Researcher: Before any changes, I need both chains. The target is a DUF2935 domain-containing protein from Bacillaceae, possibly one domain of a longer chain: MNKTLEQEALWEMRFWMQILGDHCRFILESLAEKEKAEIDQAKRFMHVFDELLEEARRPPAESWTALIQRGKEAGEQLRAFKLHLLKRLLTEKISFSLPPTFVNHMVNELEEWLRLAGYYAQGKRPPSVHPLHHDLLWLLDAAGHADAIHDRLDHAEKI
The starting binder is a 90-residue minibinder: MSLVEKGRAAVEKARRGEASAEEIAQAMDDLMDELLEKLKKGEASPEETAEMFYILAELYKILSSNFEIPKPTMYELLRKAHRAAFWAYR

Co-folded model of the target and the binder:
């Protein structure tokens, strides 16, 4: 493996571990105090991603592909947690201040990390897909949420 | 100038081809900082917030479509936009 692929992969990992840590903080700040189990889980994920970020910033004690694989596995666990939150939010079984569309966007962003990590963990360069396409789409969705018209259109559309 | 007026001026300059990639990125960064501060203080109306996200999306589209920008620059702008969106959804 040439060091250009390693440098690329670790740069992506540093970015995504920050993003996923931010997602954990958003979740933590949005859970009502009574949701103790979900609060504890969000705190654990926050620490996991903060630690992985620090490992990605230092020379690794393990192979860089092994570090990527750990980041991928942590991301898969976070996906399960986000989908758990989304399900409970949609069935009104959780006190959570963020809307389902925001949680869905956090899942979509996480899916991009998982896609990239799947290739990097195998020592492969990911296919060329503009990784910021999702971010443009959700900027427009955030605008629509602030404008009630887009919020109604999102609700009416099948995904 | 209001935040929206600043944003619209940045979009017009970018659409006319009168802004470098660096100038567009800097404008986005500055606009997001001001929007974030207003959102934290509860001083941004829903109308102003929506318009600012449309402005940011347009600047992002111009930047990503017309320039080869380093990934770190684009990622930092989008990370900041995610923080602003979080405050807007609250």
């Amino acid at each position: 493996m040439n060091k250009t692929l390693e440098q690329e992969a670790l740069w992506e990992m540093r970015f995504w571990m920050q993003i996923l840590g931010d997602h954990c903080r958003f979740i933590l700040e949005s859970l009502a105090e009574k949701e103790k189990a979900e609060i504890d889980q969000a705190k654990r994920f926050m620490h996991v991603f903060d630690e992985l970020l620090e490992e990605a910033r230092r020379p690794p004690a393990e192979s860089w592909t092994a570090l990527i694989q750990r980041g991928k596995e942590a991301g898969e666990q976070l996906r399960a947690f986000k989908l758990h939150l989304l399900k409970r939010l949609l069935t009104e079984k959780i006190s959570f201040s963020l809307p389902p569309t925001f949680v869905n966007h956090m899942v979509n962003e996480l899916e991009e990390w998982l896609r990239l990590a799947g290739y990097y963990a195998q020592g492969k360069r990911p296919p060329s897909v503009h990784p910021l396409h999702h971010d443009l789409l959700w900027l427009l969705d955030a605008a629509g949420h602030a404008d009630a018209i887009h919020d109604r259109l999102d609700h009416a559309e099948k995904i | 100038m209001s935040l929206v007026e600043k944003g619209r001026a940045a979009v017009e300059k970018a659409r006319r081809g009168e802004a470098s990639a660096e100038e567009i990125a800097q404008a986005m960064d500055d606009l997001m900082d001001e929007l974030l501060e207003k959102l934290k203080k509860g001083e941004a109306s829903p109308e102003e917030t929506a318009e600012m996200f449309y402005i940011l999306a347009e600047l992002y589209k111009i930047l990503s479509s017309n320039f080869e920008i380093p990934k770190p620059t684009m990622y930092e702008l989008l990370r900041k936009a995610h923080r602003a969106a979080f405050w807007a959804y609250r």

Researcher: Where does the binder sit, and how far can I trust what you tell me about it?

Modeller: The modelled site lies mostly on target helices, with Leu98 and Pro99 on a loop. The binder covers it with its helices 3 and 4. On helix 3, Phe53, Tyr54 and Tyr60 lie against target residues such as Leu132, Leu136, Leu139, Leu140 and Ala143. On helix 4, Lys71 and Tyr75 meet Trp11 and Glu12, Arg79 and Arg83 reach Asp22, His82 meets Glu109 and Trp138, and Phe86 sits among Phe26, Glu29, Leu98 and Phe102. Structures and outcomes alike are computed, not measured: each verdict reflects how a structure prediction model rates that variant's interface.

Researcher: Round one changes Lys71 to Tyr and Ala81 to Lys, both on helix 4. Is predicted binding increased, decreased or unchanged?

Modeller: Decreased, by prediction, so the starting design remains the best design so far. Lys71 had packed on the target's Trp11 and formed a salt bridge with Glu12, while Ala81 only brushed Leu139. With both changes, the model no longer settles on a placement for the binder. Tyr71 has no positive charge for Glu12, which may contribute, but this pair can't separate the two changes.

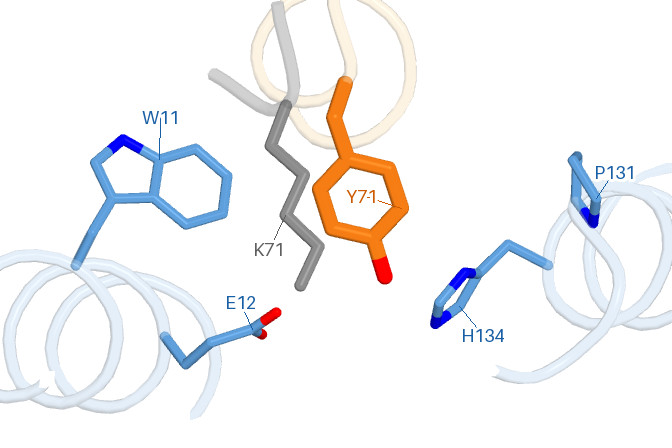
Lys71 to Tyr near target residues Trp11 and Glu12, with the old side chain gray, the new one orange and the target blue. The close-ups each come from a single predicted structure, whose polar contacts are dashed; the description keeps to bonds found in a majority of the models.

Researcher: Round two takes Leu78 to Ala and Arg83 to Ser, again on helix 4. Which way does predicted binding move?

Modeller: No clear direction; it comes out about the same, and the starting design stays. Leu78 had packed on the target's Leu132 and Asp135; Ala78 packs on Trp138 instead. Arg83 loses its salt bridge with Asp22, and Ser83 lies only near Phe26. The binder also shifts: Phe53 gives up Ala143 for Ala146 and Ile149, Ala50 gains His150, and Tyr89 loses Ala142. The new helix 3 contacts may offset what helix 4 loses.

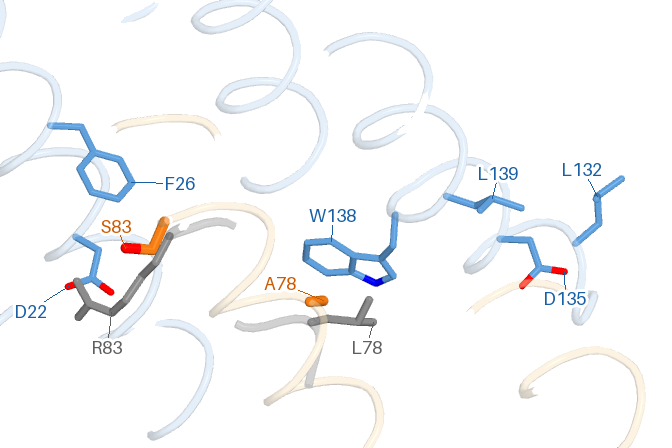
Leu78 to Ala and Arg83 to Ser, with target residues Asp22, Leu132 and Trp138.

Researcher: Round three pairs Lys71 to Val with Phe86 to Ile. Does that reduce predicted binding?

Modeller: Yes, the prediction is weaker, and the starting design is kept. Lys71 had its Trp11 packing and Glu12 salt bridge, and Phe86 packed on the target's Phe26, Glu29, Leu98 and Phe102. The variant gives no dependable placement, so there are no new contacts to compare. Val71 lacks the charge and Ile86 the aromatic ring; either loss, or both, could be responsible.

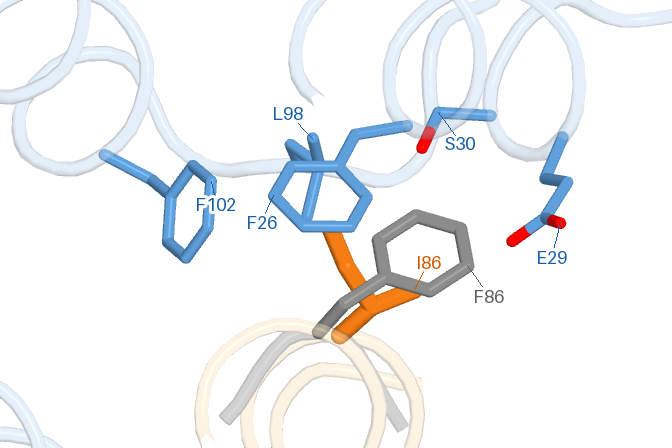
Phe86 to Ile, with target residues Phe26, Glu29, Leu98 and Phe102.

Researcher: Round four changes Tyr75 to Val and His82 to Tyr. Would that hurt the binder's predicted grip?

Modeller: Yes, it is expected to weaken it, and the starting design remains ahead. Tyr75 had packed on the target's Trp11, Glu12 and Phe15 and hydrogen-bonded to Glu12. His82 had packed on and hydrogen-bonded to both Glu109 and Trp138. Again the modelled complex is uncertain. Val75 gives up an aromatic ring beside two aromatic target residues, a plausible part of the loss, though Tyr82 may share it.

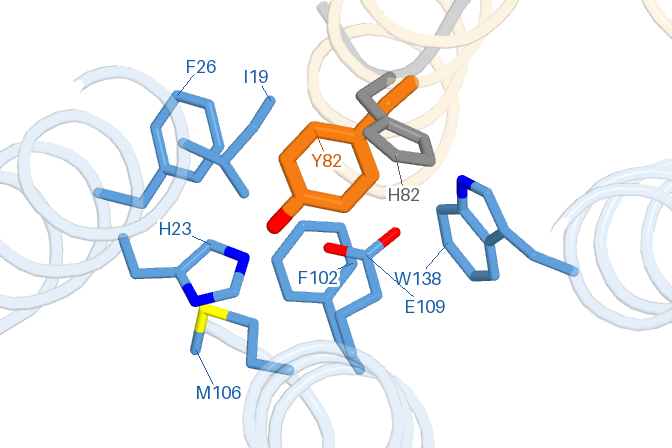
His82 to Tyr, with target residues Phe26, Glu109 and Trp138.

Researcher: Round five is Tyr75 to Phe together with Phe86 to Gln. Increased, decreased or unchanged?

Modeller: Decreased, according to the prediction; the starting design holds its place. Phe75 keeps the ring but loses the hydroxyl that could bond to Glu12. Gln86 replaces an aromatic side chain with a polar one where Phe86 had packed on Phe26, Leu98 and Phe102. No reliable placement emerges. The poor match of Gln86 to that greasy pocket is a reasonable suspicion, but the pair alone doesn't prove it.

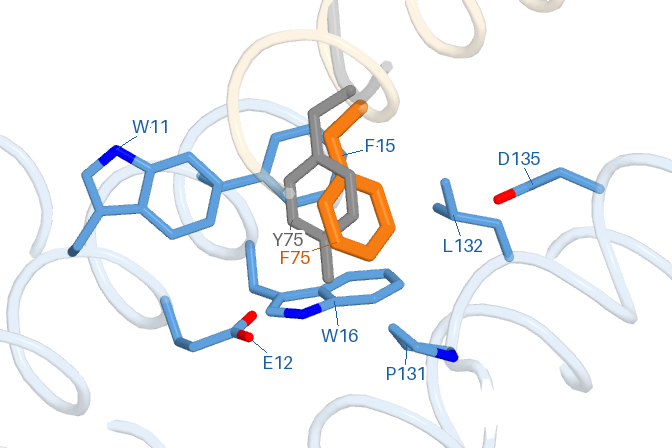
Tyr75 to Phe laid onto the earlier design's pose, with target residues Trp11, Glu12 and Phe15.

Researcher: Round six changes Pro72 to Arg and Met74 to Thr, near the start of helix 4. What direction does predicted binding take?

Modeller: Neither up nor down to any real extent, so the best design so far is still the starting one. Pro72 had packed on the target's Trp11, and Arg72 still does. Met74 had packed on Leu132, and Thr74 does too. The preserved contacts fit the steady prediction.

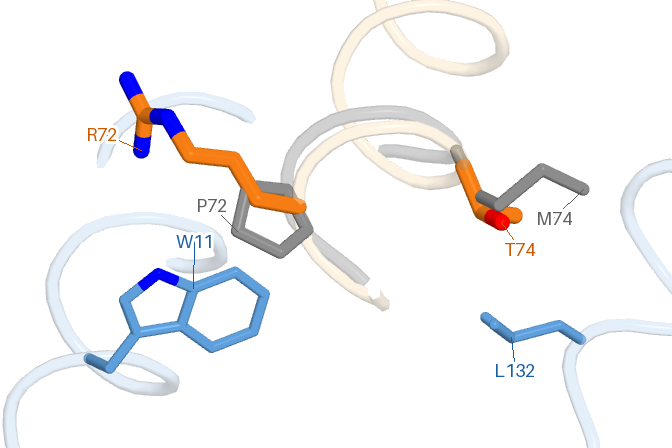
Pro72 to Arg and Met74 to Thr, with target residues Trp11 and Leu132.

Researcher: Round seven puts Asn at both Tyr75 and Leu78. Does this reduce predicted binding?

Modeller: Yes, it is predicted to do so, and the starting design stays. Tyr75 had its contacts with Trp11, Glu12 and Phe15, and Leu78 packed on the target's Leu132 and Asp135. The model finds no convincing arrangement for the double variant. Asn is small and polar, a likely mismatch for the aromatic and greasy neighbours here, but the two positions can't be judged separately.

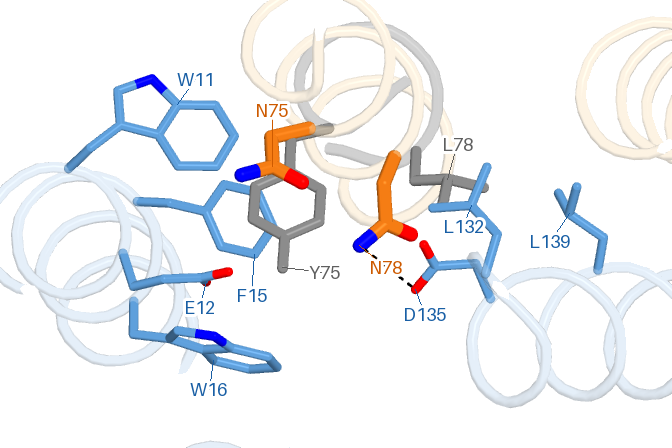
Tyr75 to Asn and Leu78 to Asn, with target residues Trp11, Phe15 and Leu132.

Researcher: Round eight tests Tyr75 to Phe alone. Would it hurt the predicted grip?

Modeller: No, binding is expected to hold about steady, without displacing the starting design. Phe75 loses the hydrogen bond to Glu12 and the Trp11 packing, but packs on Phe15 and Gln18. Elsewhere, Pro46 gains packing on His150 and Tyr60 a hydrogen bond to Asp135. Keeping an aromatic ring may be enough here. It also means Phe75 alone doesn't account for round five; Gln86 was needed, by itself or in combination.

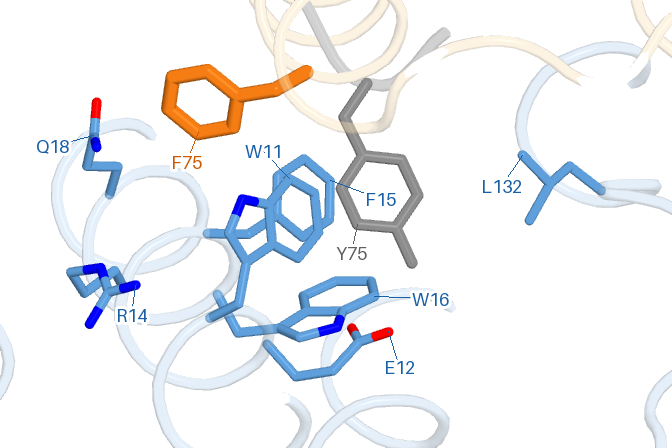
Tyr75 to Phe, with target residues Trp11, Glu12, Phe15 and Gln18.

Researcher: Round nine combines Arg79 to Ser with Phe86 to Tyr. Is predicted binding increased, decreased or unchanged?

Modeller: Unchanged, near enough, in the prediction, and the starting design is retained. Arg79 had bonded to the target's Gln18 and formed a salt bridge with Asp22; Ser79 makes only slight contact with Phe15, Gln18 and Ile19. Tyr86 keeps packing on Phe26, Leu98 and Phe102 and adds a hydrogen bond to Glu29. That retained ring and added bond may compensate for the lost arginine contacts.

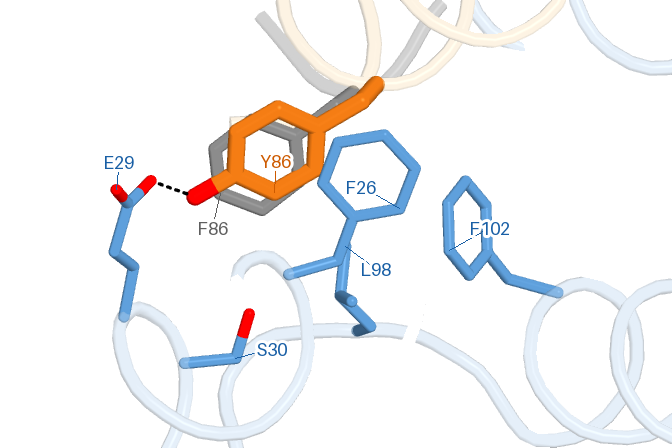
Phe86 to Tyr, with target residues Phe26, Glu29, Leu98 and Phe102.

Researcher: Round ten is Lys71 to Tyr by itself. Which direction?

Modeller: Downward: predicted binding deteriorates, and the starting design remains in front. Lys71's packing on Trp11 and salt bridge with Glu12 give way to an unsettled placement. Because this change stands alone, Tyr71 is enough to cause a predicted loss without Lys81. The missing positive charge opposite Glu12 is the simplest explanation.

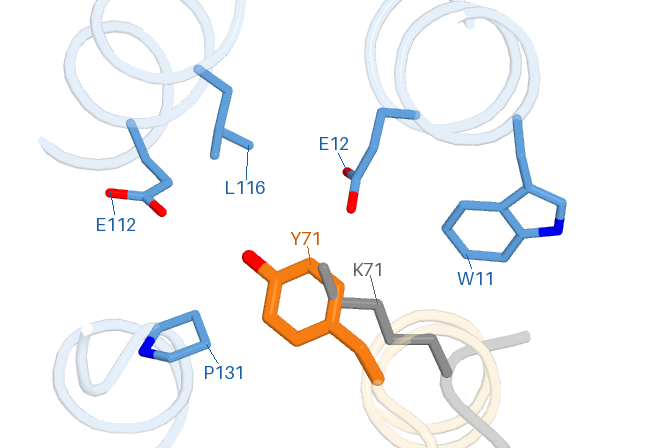
Lys71 to Tyr, with target residues Trp11 and Glu12.

Researcher: Round eleven changes Met74 to Leu. Does it reduce predicted binding?

Modeller: No, it increases it, plainly, in the prediction. The Leu74 variant becomes the best design so far. Oddly, Met74 had packed on the target's Leu132, whereas Leu74 shows no lasting contact with the target. The contacts don't explain the gain.

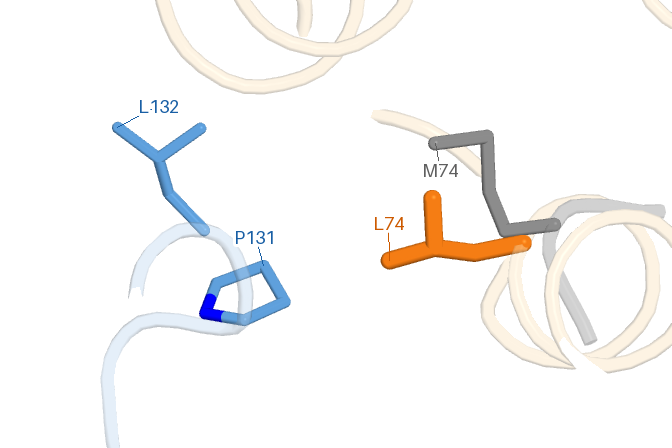
Met74 to Leu, with target residues Pro131 and Leu132.

Researcher: Round twelve adds Pro46 to Lys, on helix 3, and His82 to Asp. Would these hurt the predicted grip?

Modeller: No, they are predicted to improve it by a large margin, and both are carried forward with Leu74. Pro46 had packed on the target's Ile149 and His150; Lys46 packs on Leu153 but sits near the like-charged Arg152. His82 had bonded to Glu109 and packed on Trp138. Asp82 instead bonds to His105, though Glu109 is a like charge nearby. Tyr75 gains a hydrogen bond to Trp16, while Tyr89 loses Ala142. Asp82's new bond to His105 may help, but the two changes aren't separated.

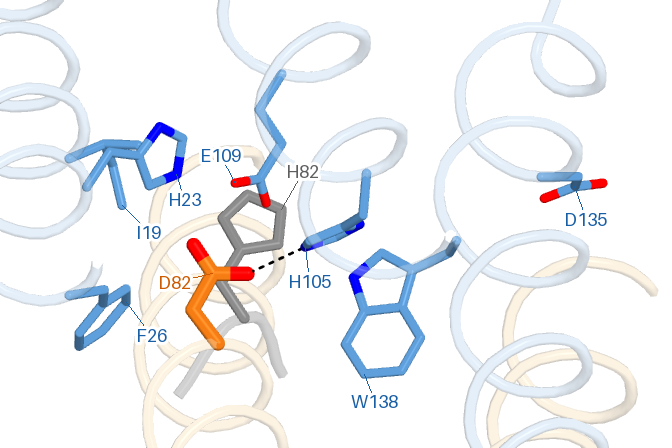
His82 to Asp, with target residues His105, Glu109 and Trp138.

Researcher: Round thirteen changes Tyr60 to Phe on helix 3. Increased, decreased or unchanged?

Modeller: Unchanged, or very nearly, by prediction; the round-twelve design stays. Tyr60 had hydrogen-bonded to Asp135 and the backbone of His134, and packed on Asp135, Trp138 and Leu139. Phe60 loses those bonds but still packs on Trp138 and Leu139. The hydroxyl seems dispensable while the ring remains.

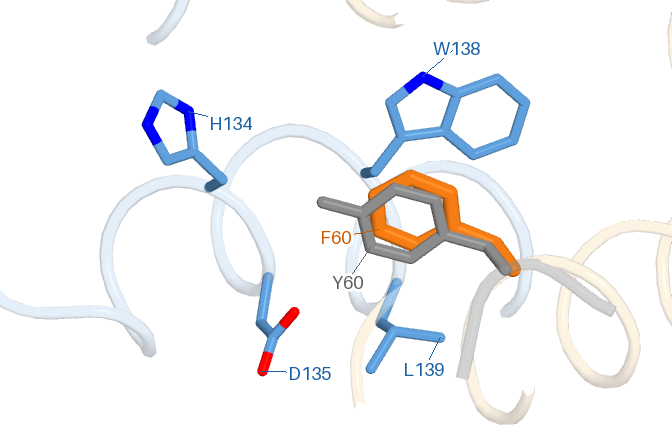
Tyr60 to Phe, with target residues His134, Asp135, Trp138 and Leu139.

Researcher: Round fourteen takes Leu78 to Tyr and Asp82 to Thr. Which way does predicted binding go?

Modeller: Sharply downward, so the round-twelve design is kept. Yet Tyr78 gains contacts, packing on Phe15, Ile19, Glu109, Asp135 and Trp138 and bonding to Glu109. Thr82 packs on Phe26 and Trp138 and bonds to Trp138, but loses Asp82's bond to His105. Tyr75 also loses Trp16. Losing the negative charge near His105 may matter, though the bulkier Tyr78 could equally be at fault.

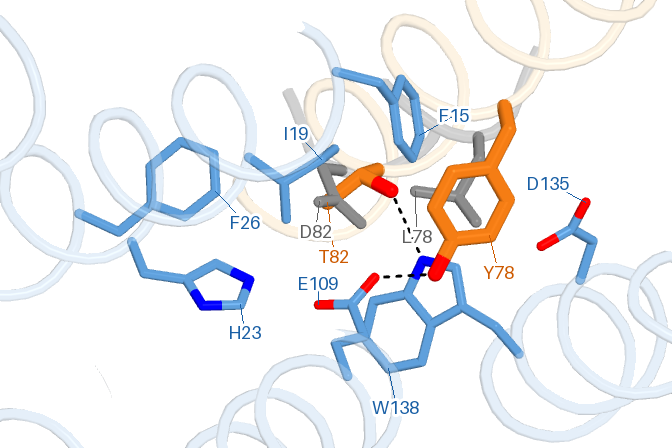
Leu78 to Tyr and Asp82 to Thr, with target residues Phe15, Glu109 and Trp138.

Researcher: Round fifteen pairs Ala57 to Leu with Tyr60 to Thr, both on helix 3. Does it reduce predicted binding?

Modeller: Yes, by a large amount in the prediction; the round-twelve design stands. Ala57 had only light contact with Leu139, Ala142 and Ala143, and Leu57 keeps just a touch of Leu139. Thr60 retains packing on Leu139 but loses Trp138 and the hydrogen bonds. Arg79 also loses its packing on Gln18. Since Phe60 was tolerated without those bonds, the missing ring is a likelier concern, but Leu57 may contribute.

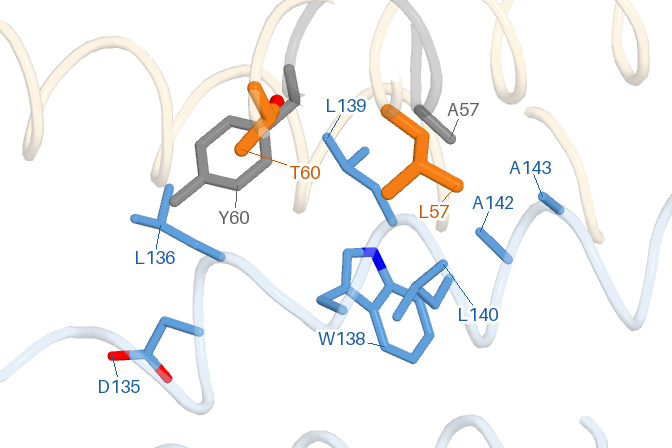
Ala57 to Leu and Tyr60 to Thr, with target residues Trp138, Leu139 and Ala143.

Researcher: Round sixteen combines Tyr54 to Lys with Tyr60 to Phe. Would that hurt the predicted grip?

Modeller: No, it is expected to improve it plainly, and both changes carry forward. Tyr54 had packed on Ala146 and bonded to Asp147; Lys54 packs on Gly144. Phe60 now packs on His133, Leu136 and Leu137, and Leu78 gains Leu132. Phe60 alone made little difference, so the gain points to Lys54, alone or together with Phe60. Its own contacts don't show why.

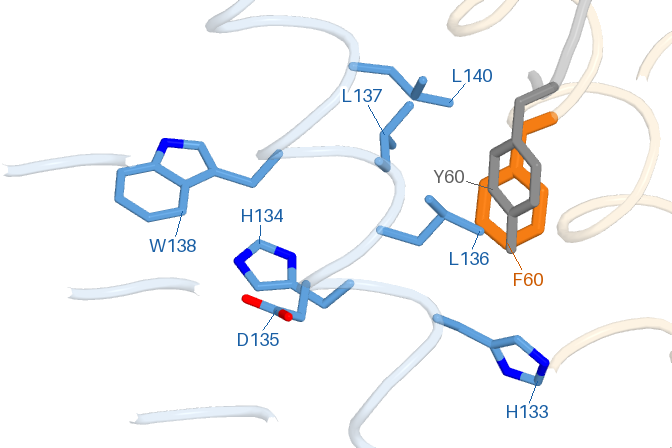
Tyr60 to Phe, with target residues His133, Leu136 and Leu137.

Researcher: Round seventeen changes Tyr89 to Leu, near the end of helix 4. Increased, decreased or unchanged?

Modeller: Essentially unchanged in the prediction, and the round-sixteen design stays. Leu89 still packs on Pro99 and Phe102, trading Ala143 for Ala146. Arg79 loses its contacts with Gln18 and Asp22, but Arg83 picks up a salt bridge with Asp22, and Lys54 packs on His145. A greasy side chain of either kind seems to suit position 89.

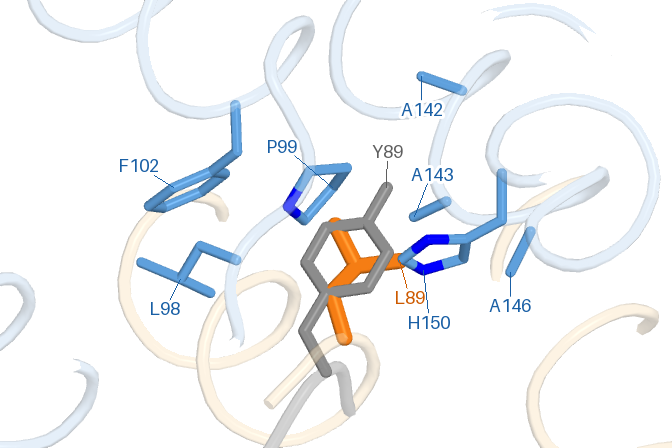
Tyr89 to Leu, with target residues Pro99, Phe102, Ala143 and Ala146.

Researcher: Round eighteen takes Lys54 to Ile and Asp82 to Asn. What direction?

Modeller: Strongly downward by prediction, leaving the round-sixteen design as the best design so far. Ile54 barely reaches Ala143, where Lys54 had packed on Gly144. Asn82 keeps a bond to His105 and adds one to Glu109, but loses packing on Phe26. The binder shifts: Phe53 and Leu56 lose Leu140, and Phe60 swaps His133 for Leu139, while Phe53 gains Ala142 and Lys61 gains Leu136. Both changes remove a charge, which may matter, but their effects can't be divided.

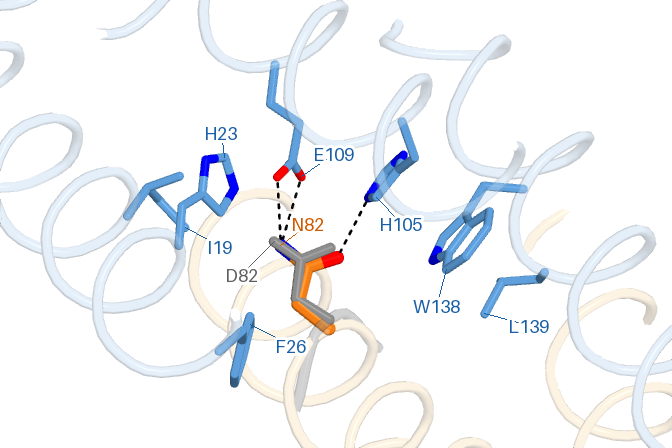
Asp82 to Asn, with target residues Phe26, His105 and Glu109.

Researcher: Which design finishes as the overall best?

Modeller: The round-sixteen design, predicted to be far better than the start. It carries Lys46, Lys54, Phe60, Leu74 and Asp82: MSLVEKGRAAVEKARRGEASAEEIAQAMDDLMDELLEKLKKGEASKEETAEMFKILAELFKILSSNFEIPKPTLYELLRKADRAAFWAYR

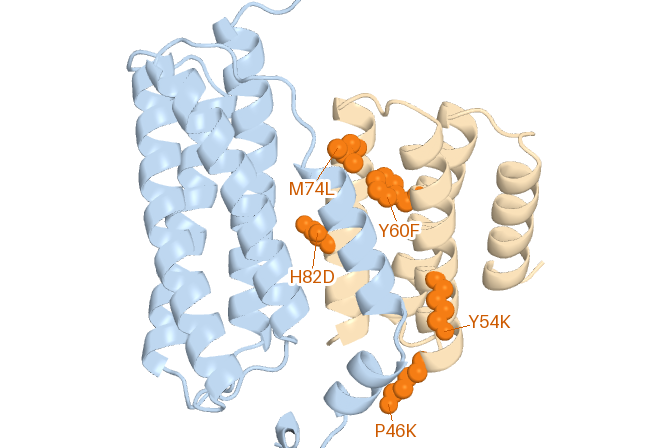
The whole final complex, with the target pale blue, the binder pale orange and the changed side chains as orange spheres.

Researcher: So what does this target want from a binder?

Modeller: The predictions favor a charged and aromatic start to helix 4. Keep Lys71 for Trp11 and Glu12, since Tyr alone fails there. Keep an aromatic at 75, where Phe is tolerated and Val and Asn appear only in losing pairs. Position 86 also favors an aromatic against Phe26 and Leu98: Tyr holds up, while Ile and Gln occur in losing pairs.

Researcher: And the remaining positions?

Modeller: Leu74 is favored, for reasons the contacts don't show. Asp82, near His105, arrives in a winning pair, and Thr or Asn there appears only in heavily losing ones. On helix 3, keep a ring at 60, Tyr or Phe, and be wary of Thr. Lys54 looks favorable, and Ala57 is best left small, though the evidence for both comes from pairs. Position 78 is less clear: Ala passes in one pair, while Asn and Tyr sit in losing ones. Arg79 and Arg83 both can serve Asp22, and each tolerates Ser in a pair, so neither looks indispensable by itself. Above all, avoid judging by contact number alone: round fourteen adds contacts and still loses badly in the prediction.